# Reading the interface between a minibinder and an HPt domain protein

The starting design is an 88-residue minibinder that rests its third and fourth helices, and the loop between them, against an HPt domain-containing protein from Azonexaceae.

Target sequence: MSVPHSLDGFDVMGAVERMLGQPLLWWQAVGLFVEHYADWEQSWRGTIGDDAEERKRVHAIRSAAANVGAGRLAETAGALEDLLLGRLAGGQSVVPEDLRQRLGNDFRESWQAAATAWKENRLGPGGSA

Starting binder sequence: ISRRRFRRLFRRILEDYVRGGGDDEALERAILDLYREEASGLTPEEFVYASIRVIFEYDDETDPPASGLDVAGAAILALLKVYIAIAA

In silico complex, binder last:
Amino acid sequence: MSVPHSLDGFDVMGAVERMLGQPLLWWQAVGLFVEHYADWEQSWRGTIGDDAEERKRVHAIRSAAANVGAGRLAETAGALEDLLLGRLAGGQSVVPEDLRQRLGNDFRESWQAAATAWKENRLGPGGSA
Amino acid sequence: ISRRRFRRLFRRILEDYVRGGGDDEALERAILDLYREEASGLTPEEFVYASIRVIFEYDDETDPPASGLDVAGAAILALLKVYIAIAA
């Protein structure tokens, strides 16, 4: 067993560097990302139509993705969050449907890559309580 | 420390950070104090895991601050600095 040095869709080196060079702690955060956000897409899609609630869900995944190194997911979520913030501030921007499709695709790709890697490389009971 | 009490205390730390306008040094000190005063029975690794879980839950359950303050990112960085101190 070892902490993966690469993970599809993730900037592993950048994420570990942001975690002060602690690869084991990065890997634990990935495991929490997998466990905590397993149902995120369904939850997020249920908020479409309510800009404030959708922004809240999108911000959460943007934040988590940035912290674990899923850069493309974070970037797409950021684009959607920025549009929703503009709408909440009274702007008239329309959210392109392909942006939401990309967000769903990016989430599924990042989550499934992380979930597969986590299942294959567990450190036992996750080193967690 | 019970998971429920840990979650309550850690969430209070995050709420204080937002109310205080993003004081990173106070955040780090509060996380260290939580470990020392309430959670020193956890290994440093267990403490980090429990803390990141609360940070993710907080992000899911609260509205992002209007200021744009990156609460989760700041909390994770402060937590990592605490980890380095307590694991040494």
């Amino acid at each position: 067993m070892s902490v993966p040095h690469s993970l599809d869709g993730f900037d592993v080196m950048g994420a570990v560097e942001r975690m002060l060079g602690q690869p084991l702690l990065w890997w634990q955060a990935v495991g929490l990302f997998v466990e905590h956000y397993a149902d995120w897409e369904q939850s997020w899609r249920g908020t479409i139509g309510d800009d404030a609630e959708e922004r809240k869900r999108v911000h959460a995944i943007r934040s988590a993705a940035a912290n674990v190194g899923a850069g493309r997911l974070a970037e797409t979520a950021g684009a959607l969050e920025d549009l929703l913030l503009g709408r909440l501030a009274g702007g008239q921007s329309v959210v392109p449907e392909d942006l939401r499709q990309r967000l769903g695709n990016d989430f599924r790709e990042s989550w499934q890559a992380a979930a597969t890697a986590w299942k294959e490389n567990r450190l036992g009971p996750g080193g967690s309580a | 420390i019970s998971r429920r009490r840990f979650r309550r205390l850690f969430r209070r730390i995050l709420e204080d950070y937002v109310r205080g306008g993003g004081d990173d040094e106070a955040l780090e000190r509060a996380i260290l104090d939580l470990y020392r005063e309430e959670a020193s029975g956890l290994t440093p690794e267990e403490f980090v895991y429990a803390s990141i879980r609360v940070i993710f839950e907080y992000d899911d359950e609260t509205d992002p601050p209007a200021s744009g303050l990156d609460v989760a990112g700041a909390a994770i960085l402060a937590l990592l600095k605490v980890y380095i101190a307590i694991a040494a």

On the binder's helix 3, Phe56 sits among the target's Leu32, Phe33, His36, Tyr37 and Ala64, while Tyr49, Ile52 and Arg53 also gather around target Leu32. Pro64, in the binder's loop, lies against the target's Arg55, Lys56 and His59. Helix 4 covers a hydrophobic patch formed by the target's Met19, Leu20 and Leu25.

All structures and changes in binding here come from computation, not from measurement. Each mutant is compared with the parent sequence, meaning the best design up to that point.

## The connecting loop and the edge of helix 4

The mutant with tyrosine in place of Thr62 is predicted to bind about as well as the parent sequence. Either side chain at this loop position only grazes target Lys56. The backbones of binder Pro64 and Pro65 gain hydrogen bonds to target Arg55, but with no clear benefit, so threonine stays.

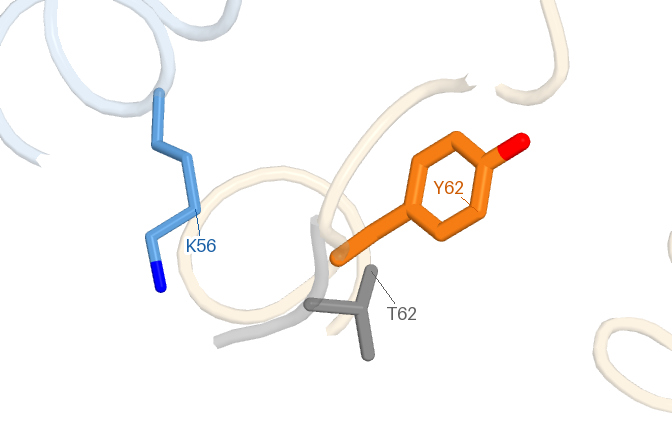
Tyrosine in place of Thr62 near target Lys56, with the old side chain in gray, the new one in orange and the target in blue. The close-ups each come from a single predicted structure, whose polar contacts are dashed; the text goes by what most predictions agree on, which may be fewer bonds.

In this binder, arginine in place of Lys81 does little to alter predicted binding. Both are long, positively charged residues, and from this spot on helix 4 both merely brush target Leu20. Lysine is retained.

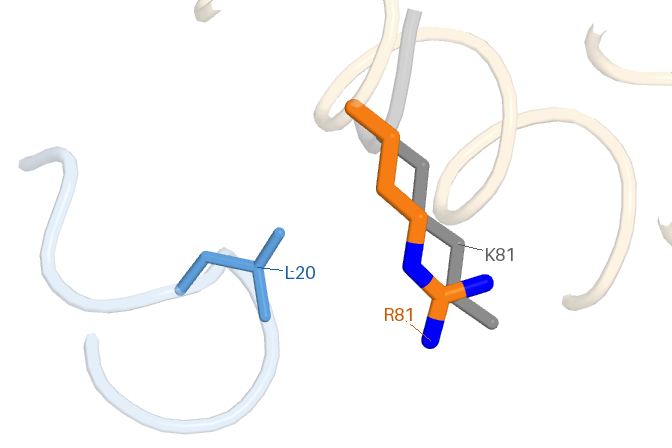
Arginine in place of Lys81, beside target Leu20.

## The far end of helix 3

Where glutamate replaces Tyr49, isoleucine replaces Phe56 and serine replaces Asp60, predicted affinity slips. The mutant cannot be placed reliably on the target and is set aside. It gives up the ring of Phe56 and a tyrosine that hydrogen-bonds to target Glu35, though no single substitution can be blamed.

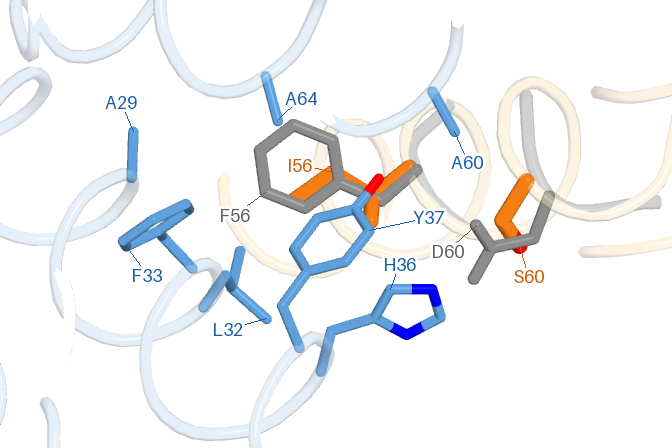
Isoleucine in place of Phe56 and serine in place of Asp60, laid onto the parent's pose near target Leu32, His36 and Tyr37.

Leucine in place of Phe56, on its own, weakens predicted binding to the target. Again no dependable binding geometry emerges. Leucine is still hydrophobic, which suggests that the pocket between target Leu32, Phe33, His36 and Tyr37 also needs the size and flat shape of phenylalanine.

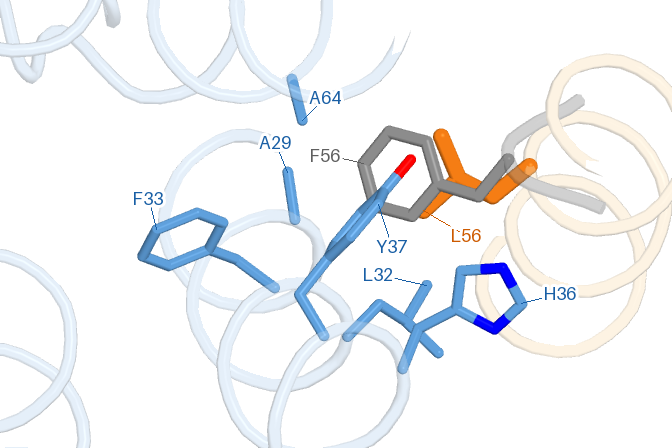
Leucine in place of Phe56, among target Leu32, Phe33, His36 and Tyr37.

With valine in place of Asp59, predicted binding is greatly improved. The aspartate hydrogen-bonds to target Ser63, whereas valine packs against target Ala60. A small nonpolar side chain probably suits that methyl group better than a charge that must shed water to fit. Next door, binder Asp60 gains a hydrogen bond to target Tyr37, although binder Phe56 loses touch with target Phe33. Val59 joins the parent sequence.

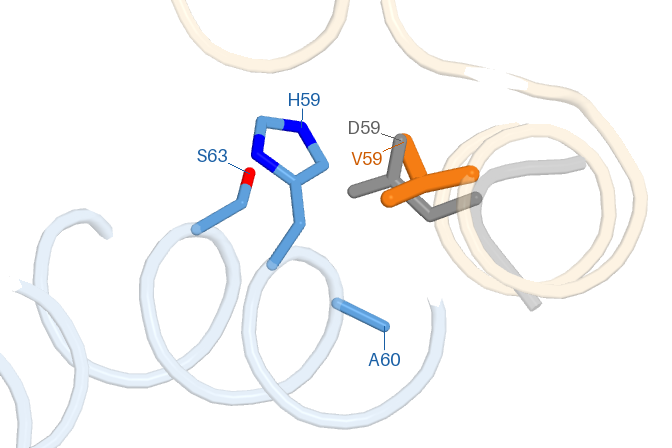
Valine in place of Asp59, with target His59, Ala60 and Ser63.

Asparagine in place of Asp60 registers a steep drop in predicted affinity. In the new parent, Asp60 hydrogen-bonds to the target's His36 and Tyr37, and asparagine keeps only the bond to Tyr37. The side chains are nearly the same size, so the carboxylate's pairing with histidine is the likely difference. Binder Phe56 also loses its packing against that histidine.

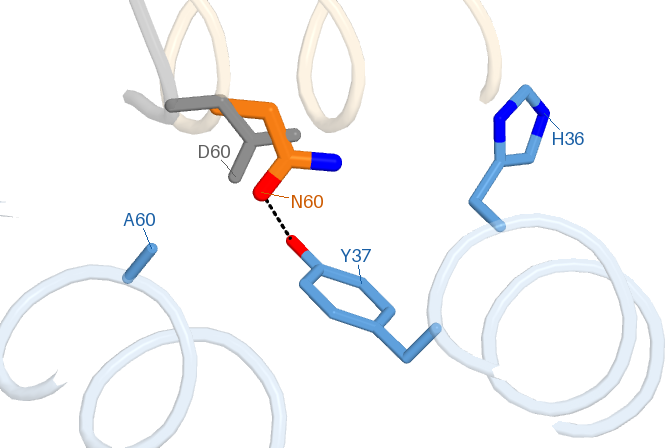
Asparagine in place of Asp60, with target His36, Tyr37 and Ala60.

## Around the loop and across both helices

The mutant with asparagine in place of Glu46, leucine in place of Asp70 and glycine in place of Ala72 is predicted to bind far worse, and its position on the target is uncertain. The old contacts do not explain this: Glu46 has no steady partner, and the others only skim the target near Ser63. Glycine may loosen helix 4, but its effect is not isolated.

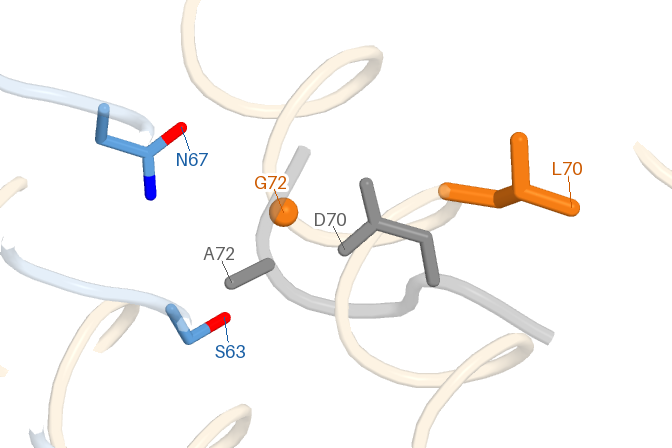
Glycine in place of Ala72 and leucine in place of Asp70, near target Ser63 and Asn67.

In the binder that now carries Val59, tyrosine in place of Thr62 again makes little difference to predicted binding. This time the tyrosine lies against target His59 and hydrogen-bonds to it. Extra contact from a loop need not bring a net gain, and the substitution is not kept.

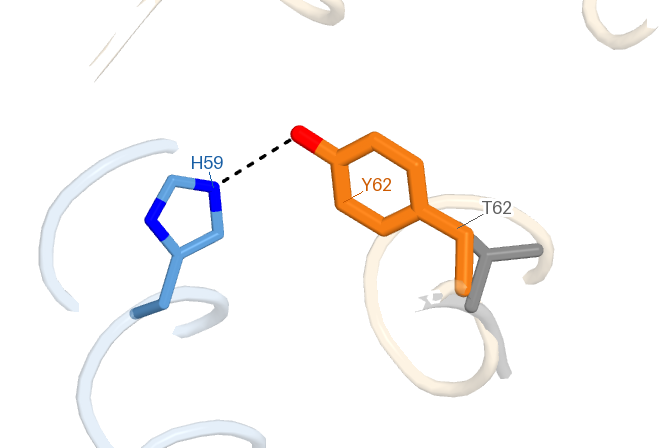
Tyrosine in place of Thr62, beside target His59.

With phenylalanine in place of Glu46, isoleucine in place of Arg53 and valine in place of Asp60, computed affinity falls sharply. There is no trustworthy model of this complex. Valine's side chain cannot make the hydrogen bonds of Asp60 to target His36 and Tyr37, but removing Arg53, which rests on target Leu32, or changing Glu46 may also contribute.

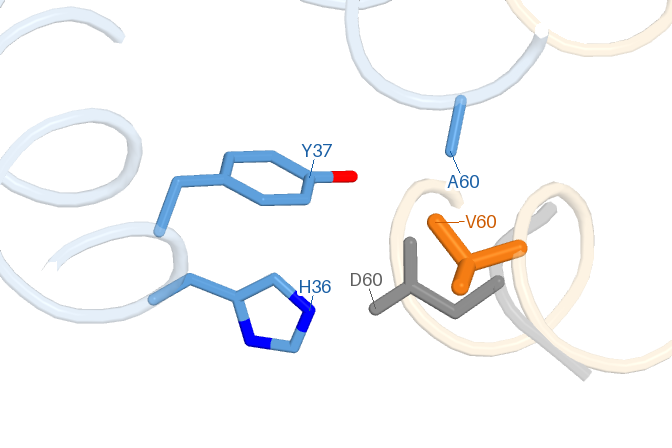
Valine in place of Asp60, laid onto the parent's pose near target His36, Tyr37 and Ala60.

Aspartate in place of Leu80 greatly weakens predicted binding, leaving the binder without a well-defined placement. Leu80 reaches from helix 4 to the target's Met19, Leu20 and Leu25. Those greasy side chains offer a carboxylate nothing in exchange for the water it would lose, which is the probable cause.

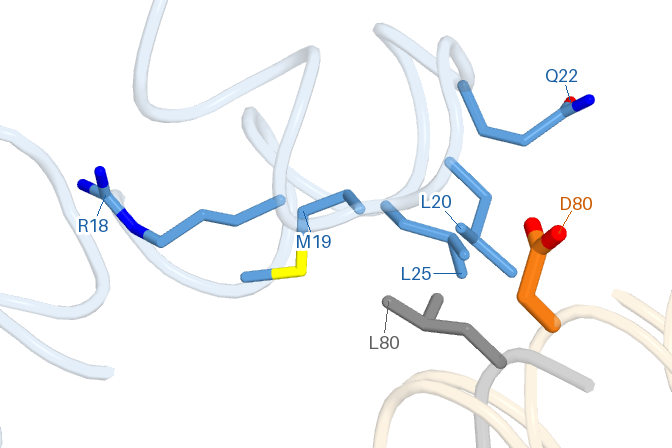
Aspartate in place of Leu80, facing target Met19, Leu20 and Leu25.

## Along the face of helix 3

Predicted binding with serine in place of Asp60 is severely impaired. Like asparagine, serine holds on to target Tyr37 but loses the hydrogen bond to target His36. Added packing elsewhere, including binder Phe56 against target Phe33, does not compensate, which again points to the histidine bond.

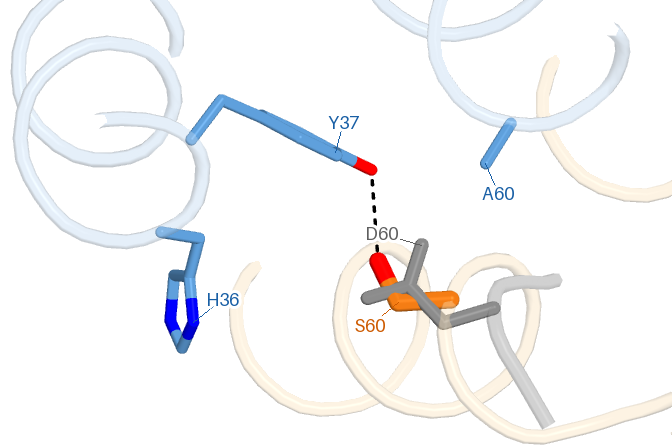
Serine in place of Asp60, with target His36, Tyr37 and Ala60.

Serine in place of Val48, glutamate in place of Tyr49 and aspartate in place of Pro64 together send predicted affinity far down. Position 48 trades packing against target Leu25 for a hydrogen bond to target Gln28. Glu49 still meets the target's Gln28 and Leu32, but loses the bond to its Glu35 and may repel that residue. Asp64 gives up proline's hold on target Arg55 and His59. Any of these could share in the loss.

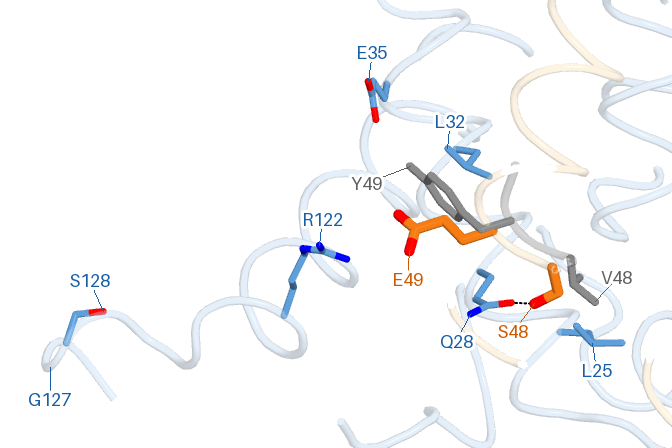
Glutamate in place of Tyr49 and serine in place of Val48, near target Leu25, Gln28, Leu32 and Glu35.

The mutant with only isoleucine in place of Phe56 is expected to bind far worse, and it yields no convincing arrangement on the target. A branched aliphatic side chain presumably cannot span the target's Leu32, His36, Tyr37 and Ala64 as the ring does, in agreement with the leucine result.

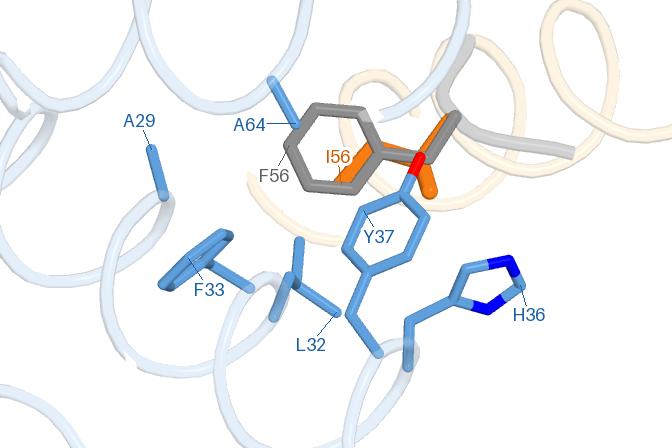
Isoleucine in place of Phe56, among target Leu32, His36, Tyr37 and Ala64.

In this binder, combining aspartate in place of Glu45, tyrosine in place of Phe56 and tryptophan in place of Glu61 sharply reduces predicted binding. The new contacts cannot be read with confidence. Glu45 and Glu61 hardly reach the target in the parent, so a hydroxyl crowding the Phe56 pocket is a plausible cause, though tyrosine is not tested alone.

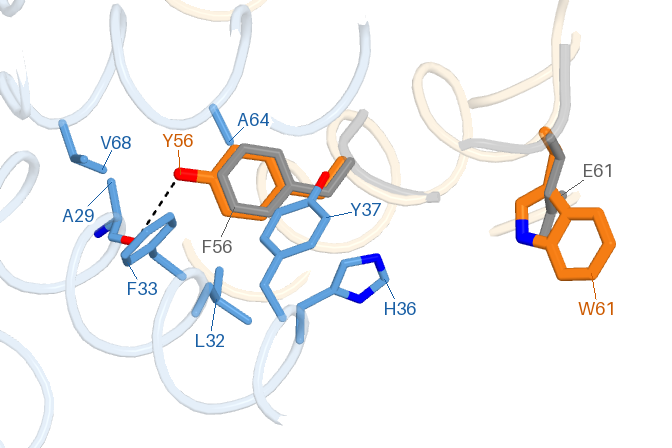
Tyrosine in place of Phe56 and tryptophan in place of Glu61, with target Leu32, Phe33, His36 and Tyr37.

## Helix 4 and the near end of helix 3

Where alanine stands in place of Leu80, predicted affinity climbs steeply. Alanine still touches target Met19 and Leu20 but no longer reaches target Leu25. Meanwhile, binder Glu45 gains packing against target Leu24, and binder Val48 and Ile52 against target Gln28. The smaller residue may let helix 3 settle closer while, unlike aspartate, keeping the patch nonpolar. Ala80 enters the parent sequence, despite the loss of a salt bridge between binder Asp63 and target Lys56.

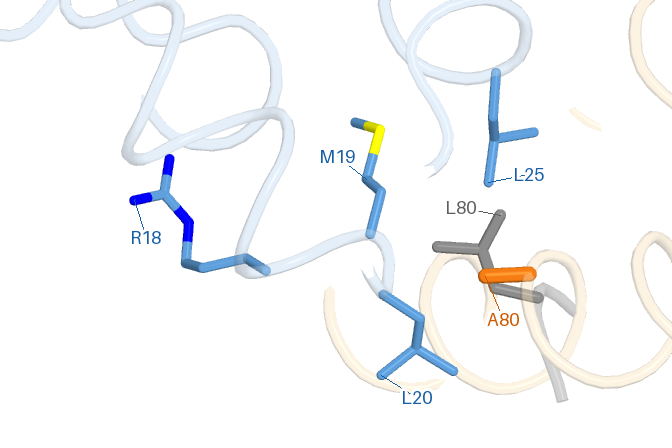
Alanine in place of Leu80, facing target Met19, Leu20 and Leu25.

Lysine in place of Tyr49 leaves predicted binding essentially unchanged. Tyrosine's hydrogen bond to target Glu35 disappears, and lysine makes only glancing contact with target Gln28 and Leu32. Those interactions therefore seem dispensable here, or perhaps a positive charge near Glu35 offsets their loss. Tyrosine stays.

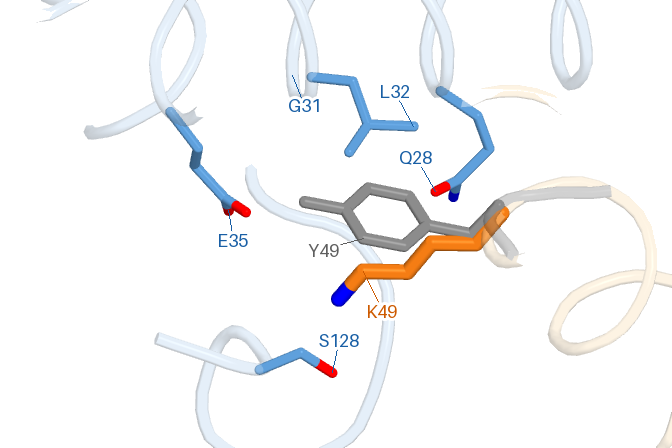
Lysine in place of Tyr49, near target Gln28, Leu32 and Glu35.

With serine in place of Val48, leucine in place of Ile52 and methionine in place of Ala72, predicted binding is improved. Ser48 hydrogen-bonds to target Gln28, and Leu52 keeps contact with the target's Gln28 and Leu32 while releasing its Ala29. Met72 stretches across target Ser63, Ala64 and Asn67, a surface that alanine scarcely reaches. Filling that space is an appealing explanation, but the credit belongs to the group, and all three are carried forward. Binder Asp60 now loses its bond to target Tyr37 and keeps the one to target His36.

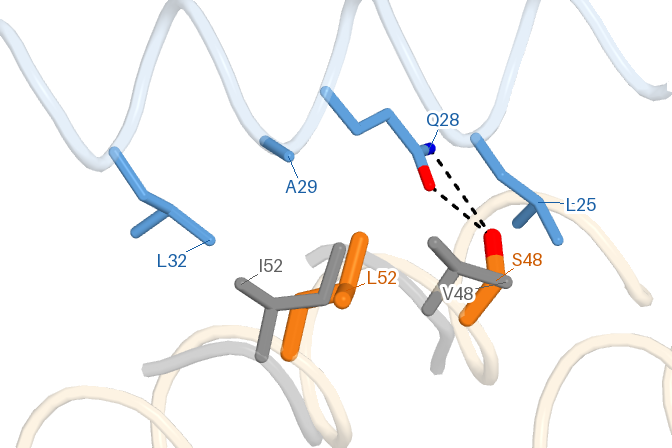
Leucine in place of Ile52 and serine in place of Val48, with target Leu25, Gln28, Ala29 and Leu32.

## Opposite the target's His36 and Leu20

Leucine in place of Asp60, glycine in place of Pro64 and leucine in place of Ala80 register a large fall in computed affinity. Leu60 leans on target Tyr37 and cannot hydrogen-bond to target His36. Gly64 exchanges proline's packing for a backbone bond to target Arg55, and Leu80 adds contact with target Gln22 and Leu25. The effects cannot be separated, but the earlier single substitutions cast suspicion on both the lost histidine bond and the restored bulk at position 80.

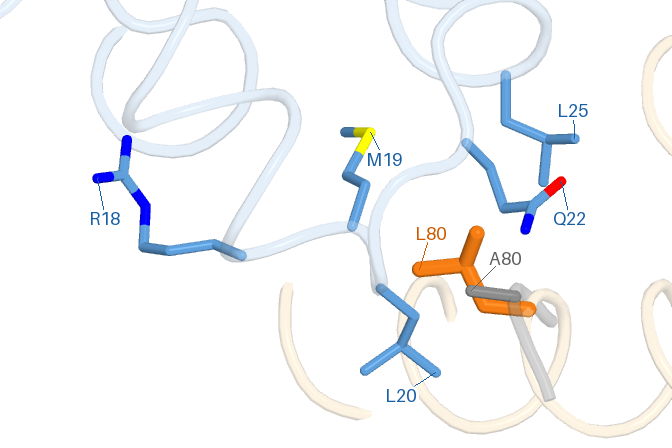
Leucine in place of Ala80, with target Met19, Leu20, Gln22 and Leu25.

Made in the current parent sequence, the mutant with serine in place of Asp60 is predicted to bind about the same. This time serine preserves the hydrogen bond to target His36, whereas in the earlier, much weakened serine mutant it bonds only to target Tyr37. The contrast suggests that reaching the histidine matters more than carrying a charge. Aspartate is retained.

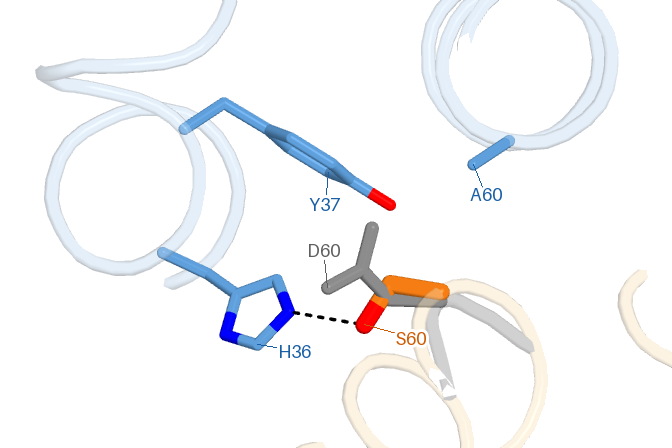
Serine in place of Asp60 in the current parent, with target His36, Tyr37 and Ala60.

## The whole interface

The best design overall is: ISRRRFRRLFRRILEDYVRGGGDDEALERAILDLYREEASGLTPEEFSYASLRVIFEYVDETDPPASGLDVMGAAILALAKVYIAIAA

It differs from the start by Ser48, Leu52, Val59, Met72 and Ala80. It is predicted to bind far better, and its interface is modelled with confidence.

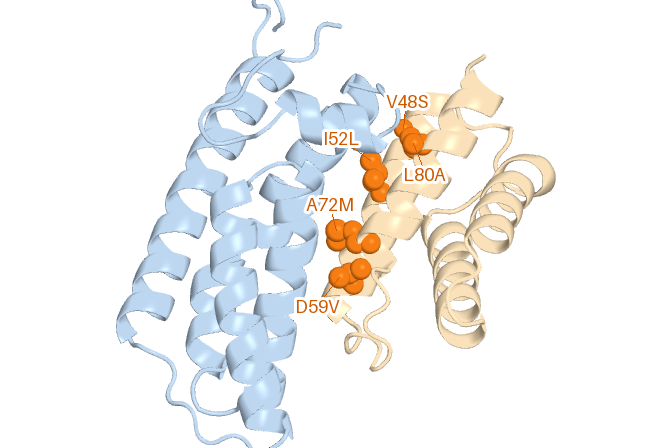
The final complex, with the target in pale blue, the binder in pale orange and the side chains that differ from the start as orange spheres.

The predictions favor a binder anchored by helix 3, with phenylalanine at position 56 against the target's Leu32, Phe33 and Tyr37, and a compact nonpolar valine at 59 against its Ala60. Position 60 needs a side chain that hydrogen-bonds to target His36, and aspartate does this most dependably among those tried. On helix 4, they favor a small nonpolar residue at 80, facing target Met19 and Leu20. Ser48, Leu52 and Met72 are favored as a set, while binder positions 49, 62 and 81 tolerate lysine, tyrosine and arginine respectively without clear gain.

The predictions argue against aliphatic replacements for Phe56, aspartate at 59 or 80, the bulk of leucine at 80, and substitutions at 60 that give up the hydrogen bond to the target's His36.